Substitutions in a minibinder against an acyl carrier protein

The site on this acyl carrier protein from Pseudonocardiaceae mixes exposed nonpolar side chains with many carboxylates. The chemical problem is to cover the nonpolar surface without stripping water from charges that are then left with no partner. Every structure and binding outcome here comes from computation, not measurement.

Target sequence: MTSNDVLERISAIVAEVGVLPVGEVAPEKFFADDLDIDSLGMVEISATVEDSLGVSIPDEELAELATVGALVDYVSARAVTAAAG

Starting binder sequence: SLSPEELRRELREYFRAARQALRIAEDALERKRRGDPRAEEELIEALERIAELRGRIYRARNELAEMGENTSFYDRAYEEVVERHARFLEELNQ

Folding the sequences together gives this model.
Amino acid sequence: MTSNDVLERISAIVAEVGVLPVGEVAPEKFFADDLDIDSLGMVEISATVEDSLGVSIPDEELAELATVGALVDYVSARAVTAAAG
Amino acid sequence: SLSPEELRRELREYFRAARQALRIAEDALERKRRGDPRAEEELIEALERIAELRGRIYRARNELAEMGENTSFYDRAYEEVVERHARFLEELNQ
């Protein structure tokens, strides 16, 4: 799974959770400040990422992933590793 | 008897269910405003489910706290569920 594939999948998840046009979701966007996604929404994003992409995100890491790009980077690093193993 | 990891997984599942129930409540409230005859019952059912989930979240969070685990992330999410639930209850009564 490529990083671009992860970006597309994460963008769809974030758009669905935030009830946003997918075009509003971009790597530079902040979940809270730009997309108005609160802590409850972040829990759902994390659960959906685990269900869809098989990547578990510890609570402490999730709290530090402030932008869409940070989430994409986190998942990309682990999705590539899971596919290789 | 559950481990911290199992409690965290339960919490994530409860919060996901609570968010889904809040979404159902929002959709039902909108349909009630448009005159859908089934919307009020659906709104009530969603709010009752949220109330049950609040109890489960609170209990699981307390178990984590008793084990010395950090619950700050869940406490913030819980506050959001409580606030949204209360607002829907107000809308139902008026």

Target residues are always marked as such; all others belong to the 94-residue binder. In the starting model, helix 1 sets F15 against target L40 and V43 and reaches target E44, D51 and D59 with arginines. Helix 3 lays F73 on target V43 and L62, and E80 beside target D38 and S39. Each mutant is made from the current lead, which at first is the starting design.

Mutant 1. It seems that R76L with E80D, placed in the current lead, is unfavorable to predicted binding. On helix 3, R76 only grazes target S39, while E80 hydrogen-bonds to the backbone of target S39 and L40. The shorter aspartate may reach that backbone less well, but the mutant has no reliable pose and the two effects cannot be separated.

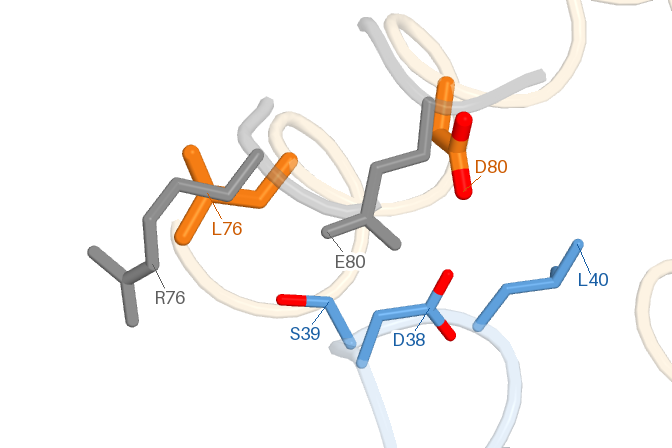
E80D and R76L near target D38, S39 and L40, with old side chains in gray, new ones in orange and target residues in blue. Only one of the repeated predictions is pictured each time, with dashes for its possible hydrogen bonds; a bond that most other predictions lack is treated as absent in the text.

Mutant 2. With F73G and A77Y applied, binding is predicted to be reduced. In the lead, F73 covers target V43 and L62, and A77 sits against target S39. The mutant cannot be placed with confidence. Glycine removes a nonpolar ring and tends to loosen a helix, while tyrosine adds bulk at a close approach, so either could be responsible.

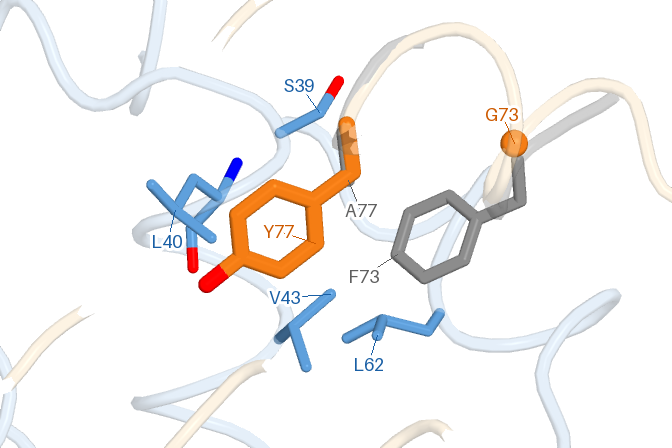
A77Y and F73G laid onto the earlier design's pose, with target S39, L40, V43 and L62.

Mutant 3. Scoring R8Q with E80K suggests poorer predicted binding. Glutamine cannot keep the salt bridge from R8, on helix 1, to target D59. Lysine removes the like-charge pairing of E80 with target D38, but cannot accept backbone hydrogen bonds as a carboxylate does. Either loss might matter, though the new pose is too uncertain to tell.

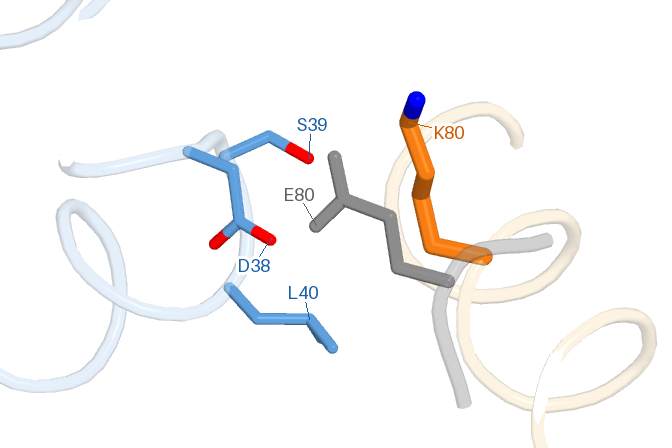
E80K beside target D38, S39 and L40.

Mutant 4. Quick pass on R16A with R19I: seems binding-neutral in the model. On helix 1, A16 gives up contact with target A47 and a salt bridge to target D51. I19 still rests on target L40 and E44, but loses the salt bridge to the latter and a hydrogen bond to the target V17 backbone. These polar links may bring little net benefit, or the substitutions may offset each other. Neither is kept.

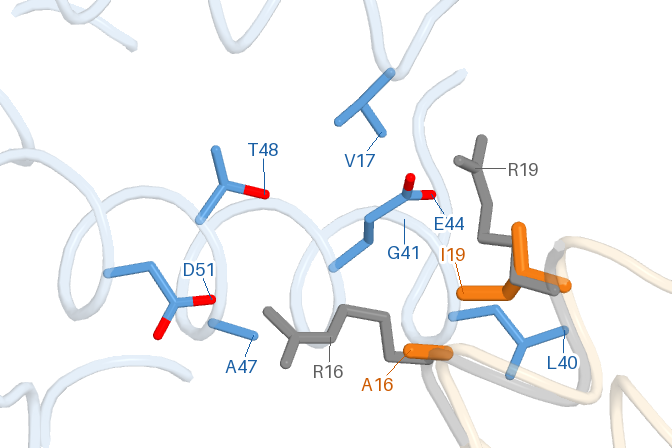
R19I and R16A with target V17, L40, E44, A47 and D51.

Mutant 5. So, Y74L versus the current lead: the mutant is predicted to bind far tighter. On helix 3, Y74 touches and hydrogen-bonds to target D59, whereas L74 keeps only the packing. Neighboring F73 gains contacts with target S39 and A63, which suggests that the smaller leucine lets this end of the helix seat more closely. Y74L is carried forward.

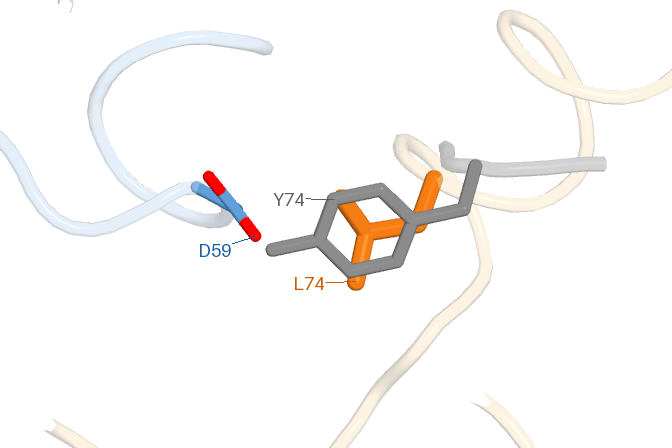
Y74L next to target D59.

Mutant 6. Scoring of F73I with L74I places predicted binding far below the current lead. F73 spans target S39, V43, D59, L62 and A63, but I73 reaches only target D59 and L62, and I74 hardly meets target D59. Lost coverage is a likely cause, and adjacent beta-branched side chains may also suit the helix poorly.

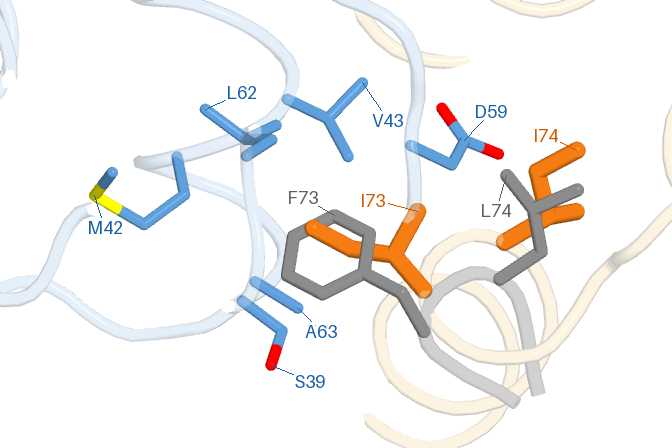
F73I and L74I with target S39, V43, D59, L62 and A63.

Mutant 7. It seems that R12Q with R19E is strongly unfavorable to modelled binding. In the lead, R12 on helix 1 pairs with target E50 and hydrogen-bonds to target S46 and the target I57 backbone, while R19 pairs with target E44. No dependable pose emerges for the mutant. Removing both positive charges and pointing a carboxylate toward target E44 plausibly turns attraction into repulsion.

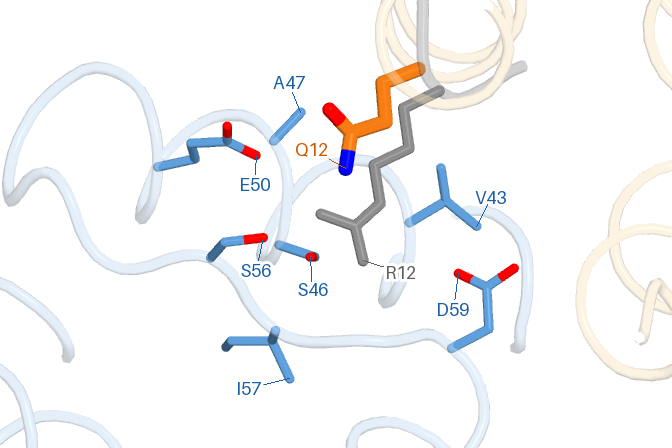
R12Q with target V43, S46, E50 and I57.

Mutant 8. With R19H and R84H applied, binding is expected to be enhanced. H19 stays against target L40 and E44, replacing the salt bridge to the latter with a hydrogen bond. On helix 3, R84 only brushes target D38 and L40, whereas H84 hydrogen-bonds to target D38. Compact imidazoles may suit these nearby carboxylates, though the credit cannot be divided. Both enter the lead.

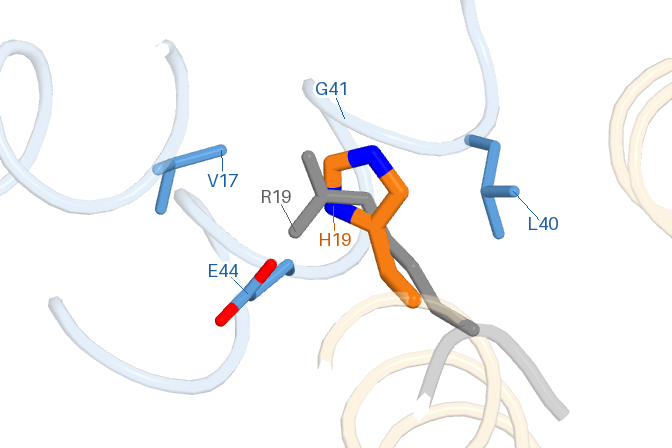
R19H among target V17, L40, G41 and E44.

Mutant 9. Scoring R56Q suggests no real change in predicted binding. Position 56 lies on helix 2, where neither arginine nor glutamine makes lasting contact with the target, which probably explains the indifference. The lead keeps R56.

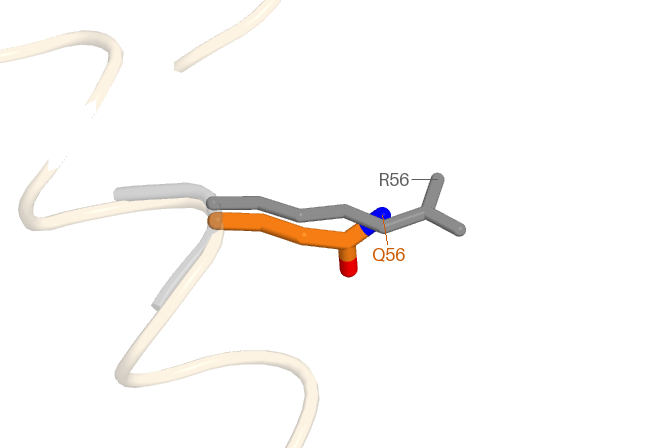
R56Q, with no target residue close enough to be drawn.

Mutant 10. Quick pass on R12I with R76Q: seems to hurt computed binding. I12 lies against target V43 and A47 but forfeits the salt bridge to target E50. Q76 turns a glancing contact with target S39 into a hydrogen bond. The new contacts apparently fail to repay what is lost, though this pair does not show which substitution is responsible.

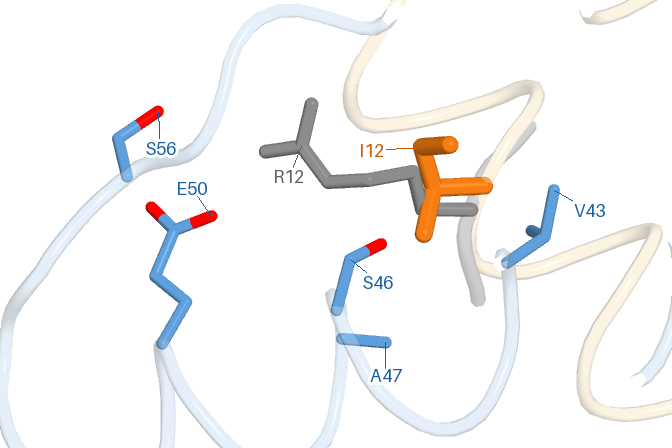
R12I near target V43, A47 and E50.

Mutant 11. So, N70D with F73M versus the current lead: the mutant is predicted to bind far more weakly. Loop residue N70 skims target E60, while D70 has no stable contact, perhaps through charge repulsion. M73 holds target D59 and L62 but loses target S39, V43 and A63, just as isoleucine does. A new contact between A77 and target L40 does not appear to compensate.

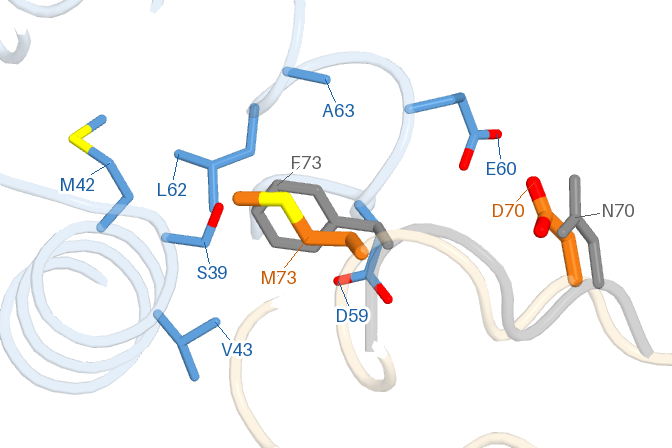
F73M and N70D with target S39, V43, D59, E60, L62 and A63.

Mutant 12. Scoring of P37G with V81A places predicted binding above the current lead. Position 37 is in a loop and engages the target in neither form. On helix 3, A81 largely withdraws from target L40, while H19 gains target G41 and R12 shifts from target V43 to target A47. A smaller side chain or a freer loop may let the binder settle, but the contacts give no clear explanation. Both substitutions are carried forward.

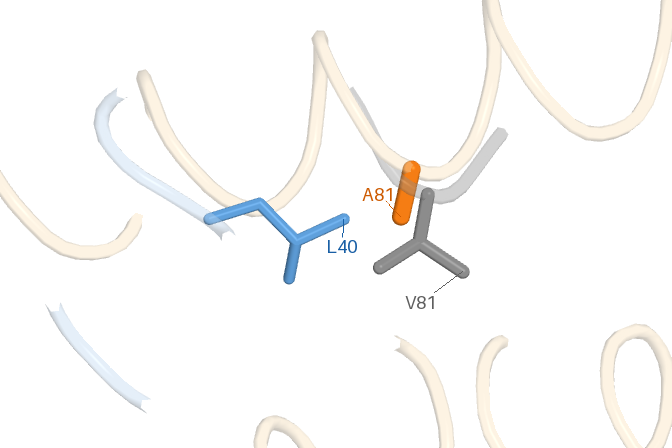
V81A beside target L40.

Mutant 13. It seems that R12L with E80D is inconsequential for predicted binding. L12 loses the salt bridge to target E50, but R9 takes it up. D80 keeps the backbone hydrogen bond to target S39 and loses the one to target L40. Meanwhile F73 gains target M42 and L74 gains target V43, so gains and losses may cancel. The lead is unchanged.

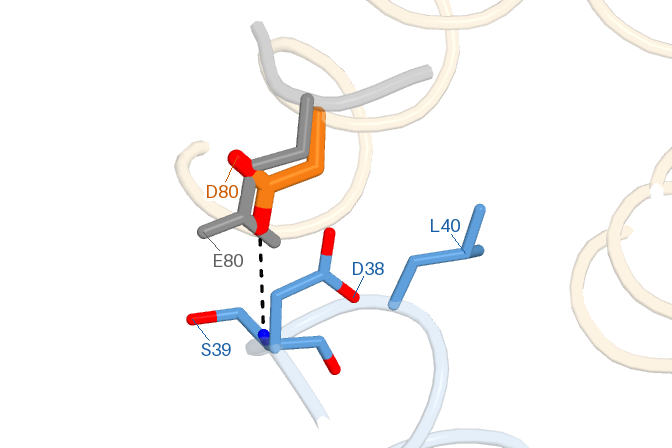
E80D with target D38, S39 and L40.

Mutant 14. With A77Y applied, modelled binding is sharply reduced. The methyl group of A77 fits against target S39 and L40, and the tyrosine mutant finds no trustworthy pose. Here the substitution stands alone, and the simplest inference is that a ring has no room at this spot.

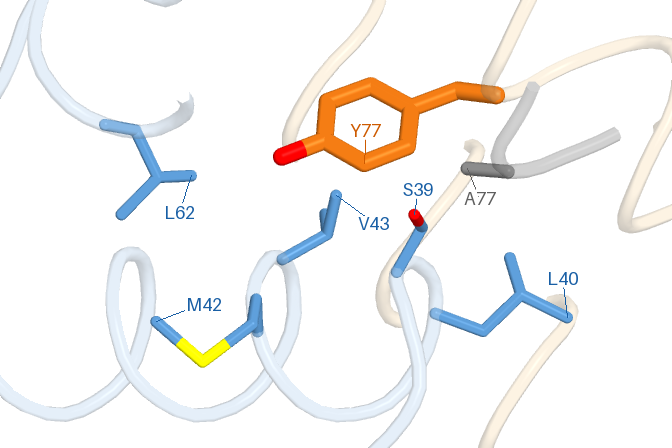
A77Y with target S39, L40, M42, V43 and L62.

Mutant 15. Scoring R12I alone suggests poorer computed binding. Isoleucine keeps contact with target A47 and adds target V43, but gives up the salt bridge to target E50. That loss is a plausible cost in this background, and it fits the neutral result of mutant 13, where R9 supplies a replacement.

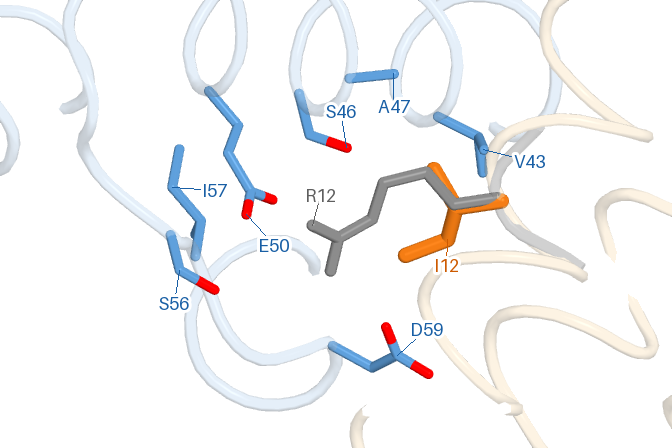
R12I with target V43, S46, A47 and E50.

Mutant 16. Quick pass on R12I with F15L: seems to help predicted binding. I12 now only grazes target V43 and A47, and L15 keeps target L40 while releasing target V43. New hydrogen bonds join R16 to target T48, R23 to the target E16 backbone and N70 to target E60, and E13 no longer sits close to the like charge of target D51. Since R12I alone is unfavorable in the same lead, F15L makes the difference, at least alongside I12, perhaps by letting helix 1 reseat. Both are kept.

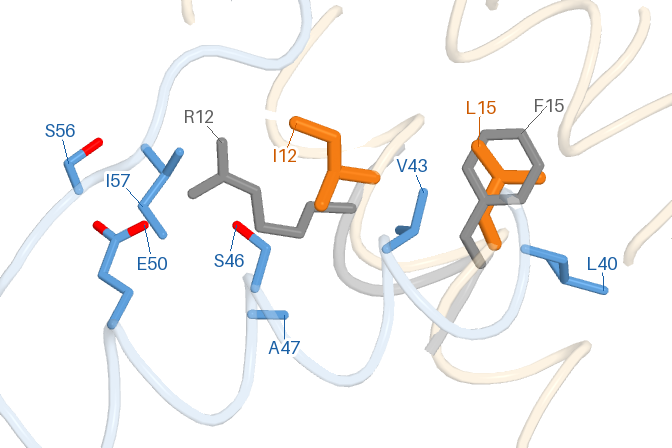
R12I and F15L with target L40, V43, A47 and E50.

Mutant 17. So, E13D with F73N versus the current lead: the mutant is expected to bind much more weakly. E13, on helix 1, has only a marginal contact with target A47, whereas F73 covers target S39, V43, D59, L62 and A63. The mutant's placement is uncertain. A small polar amide in place of the ring is the likelier cause, although it is not tested alone.

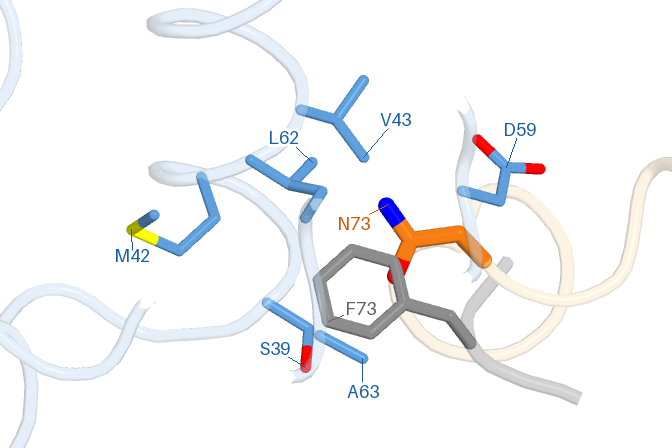
F73N with target S39, V43, D59, L62 and A63.

The best design is mutant 16, which carries R12I, F15L, R19H, P37G, Y74L, V81A and R84H. It is predicted to bind far better than the start, with a confidently modelled interface.

Final sequence: SLSPEELRRELIEYLRAAHQALRIAEDALERKRRGDGRAEEELIEALERIAELRGRIYRARNELAEMGENTSFLDRAYEEAVEHHARFLEELNQ

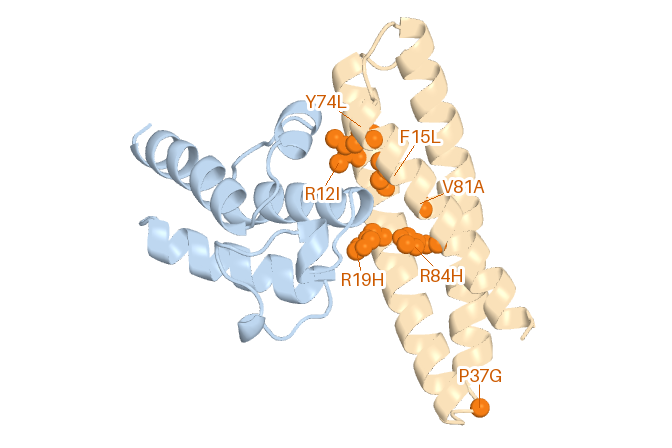
The whole final complex, with the target in pale blue, the binder in pale orange and side chains that differ from the start as orange spheres.

On helix 3, the predictions favor a broad aromatic ring at 73 over target V43, L62 and A63, leucine rather than tyrosine at 74, and a small residue at 77 against target S39 and L40. A carboxylate at 80 meets the target backbone despite nearby target D38. On helix 1, they favor leucine at 15 on target L40 when isoleucine occupies 12. Histidines at 19 and 84, hydrogen-bonded to target E44 and D38, are favored as a pair, as are G37 and A81. Around this center, R8, R16 and R23 pair with target D59, D51 and E44, though not every salt bridge appears necessary.

The predictions argue against bulk at 77 and against R12I alone. They also disfavor every mutant that replaces F73, as well as those with an acid at 19 or lysine at 80, although each of these is seen only alongside a second substitution.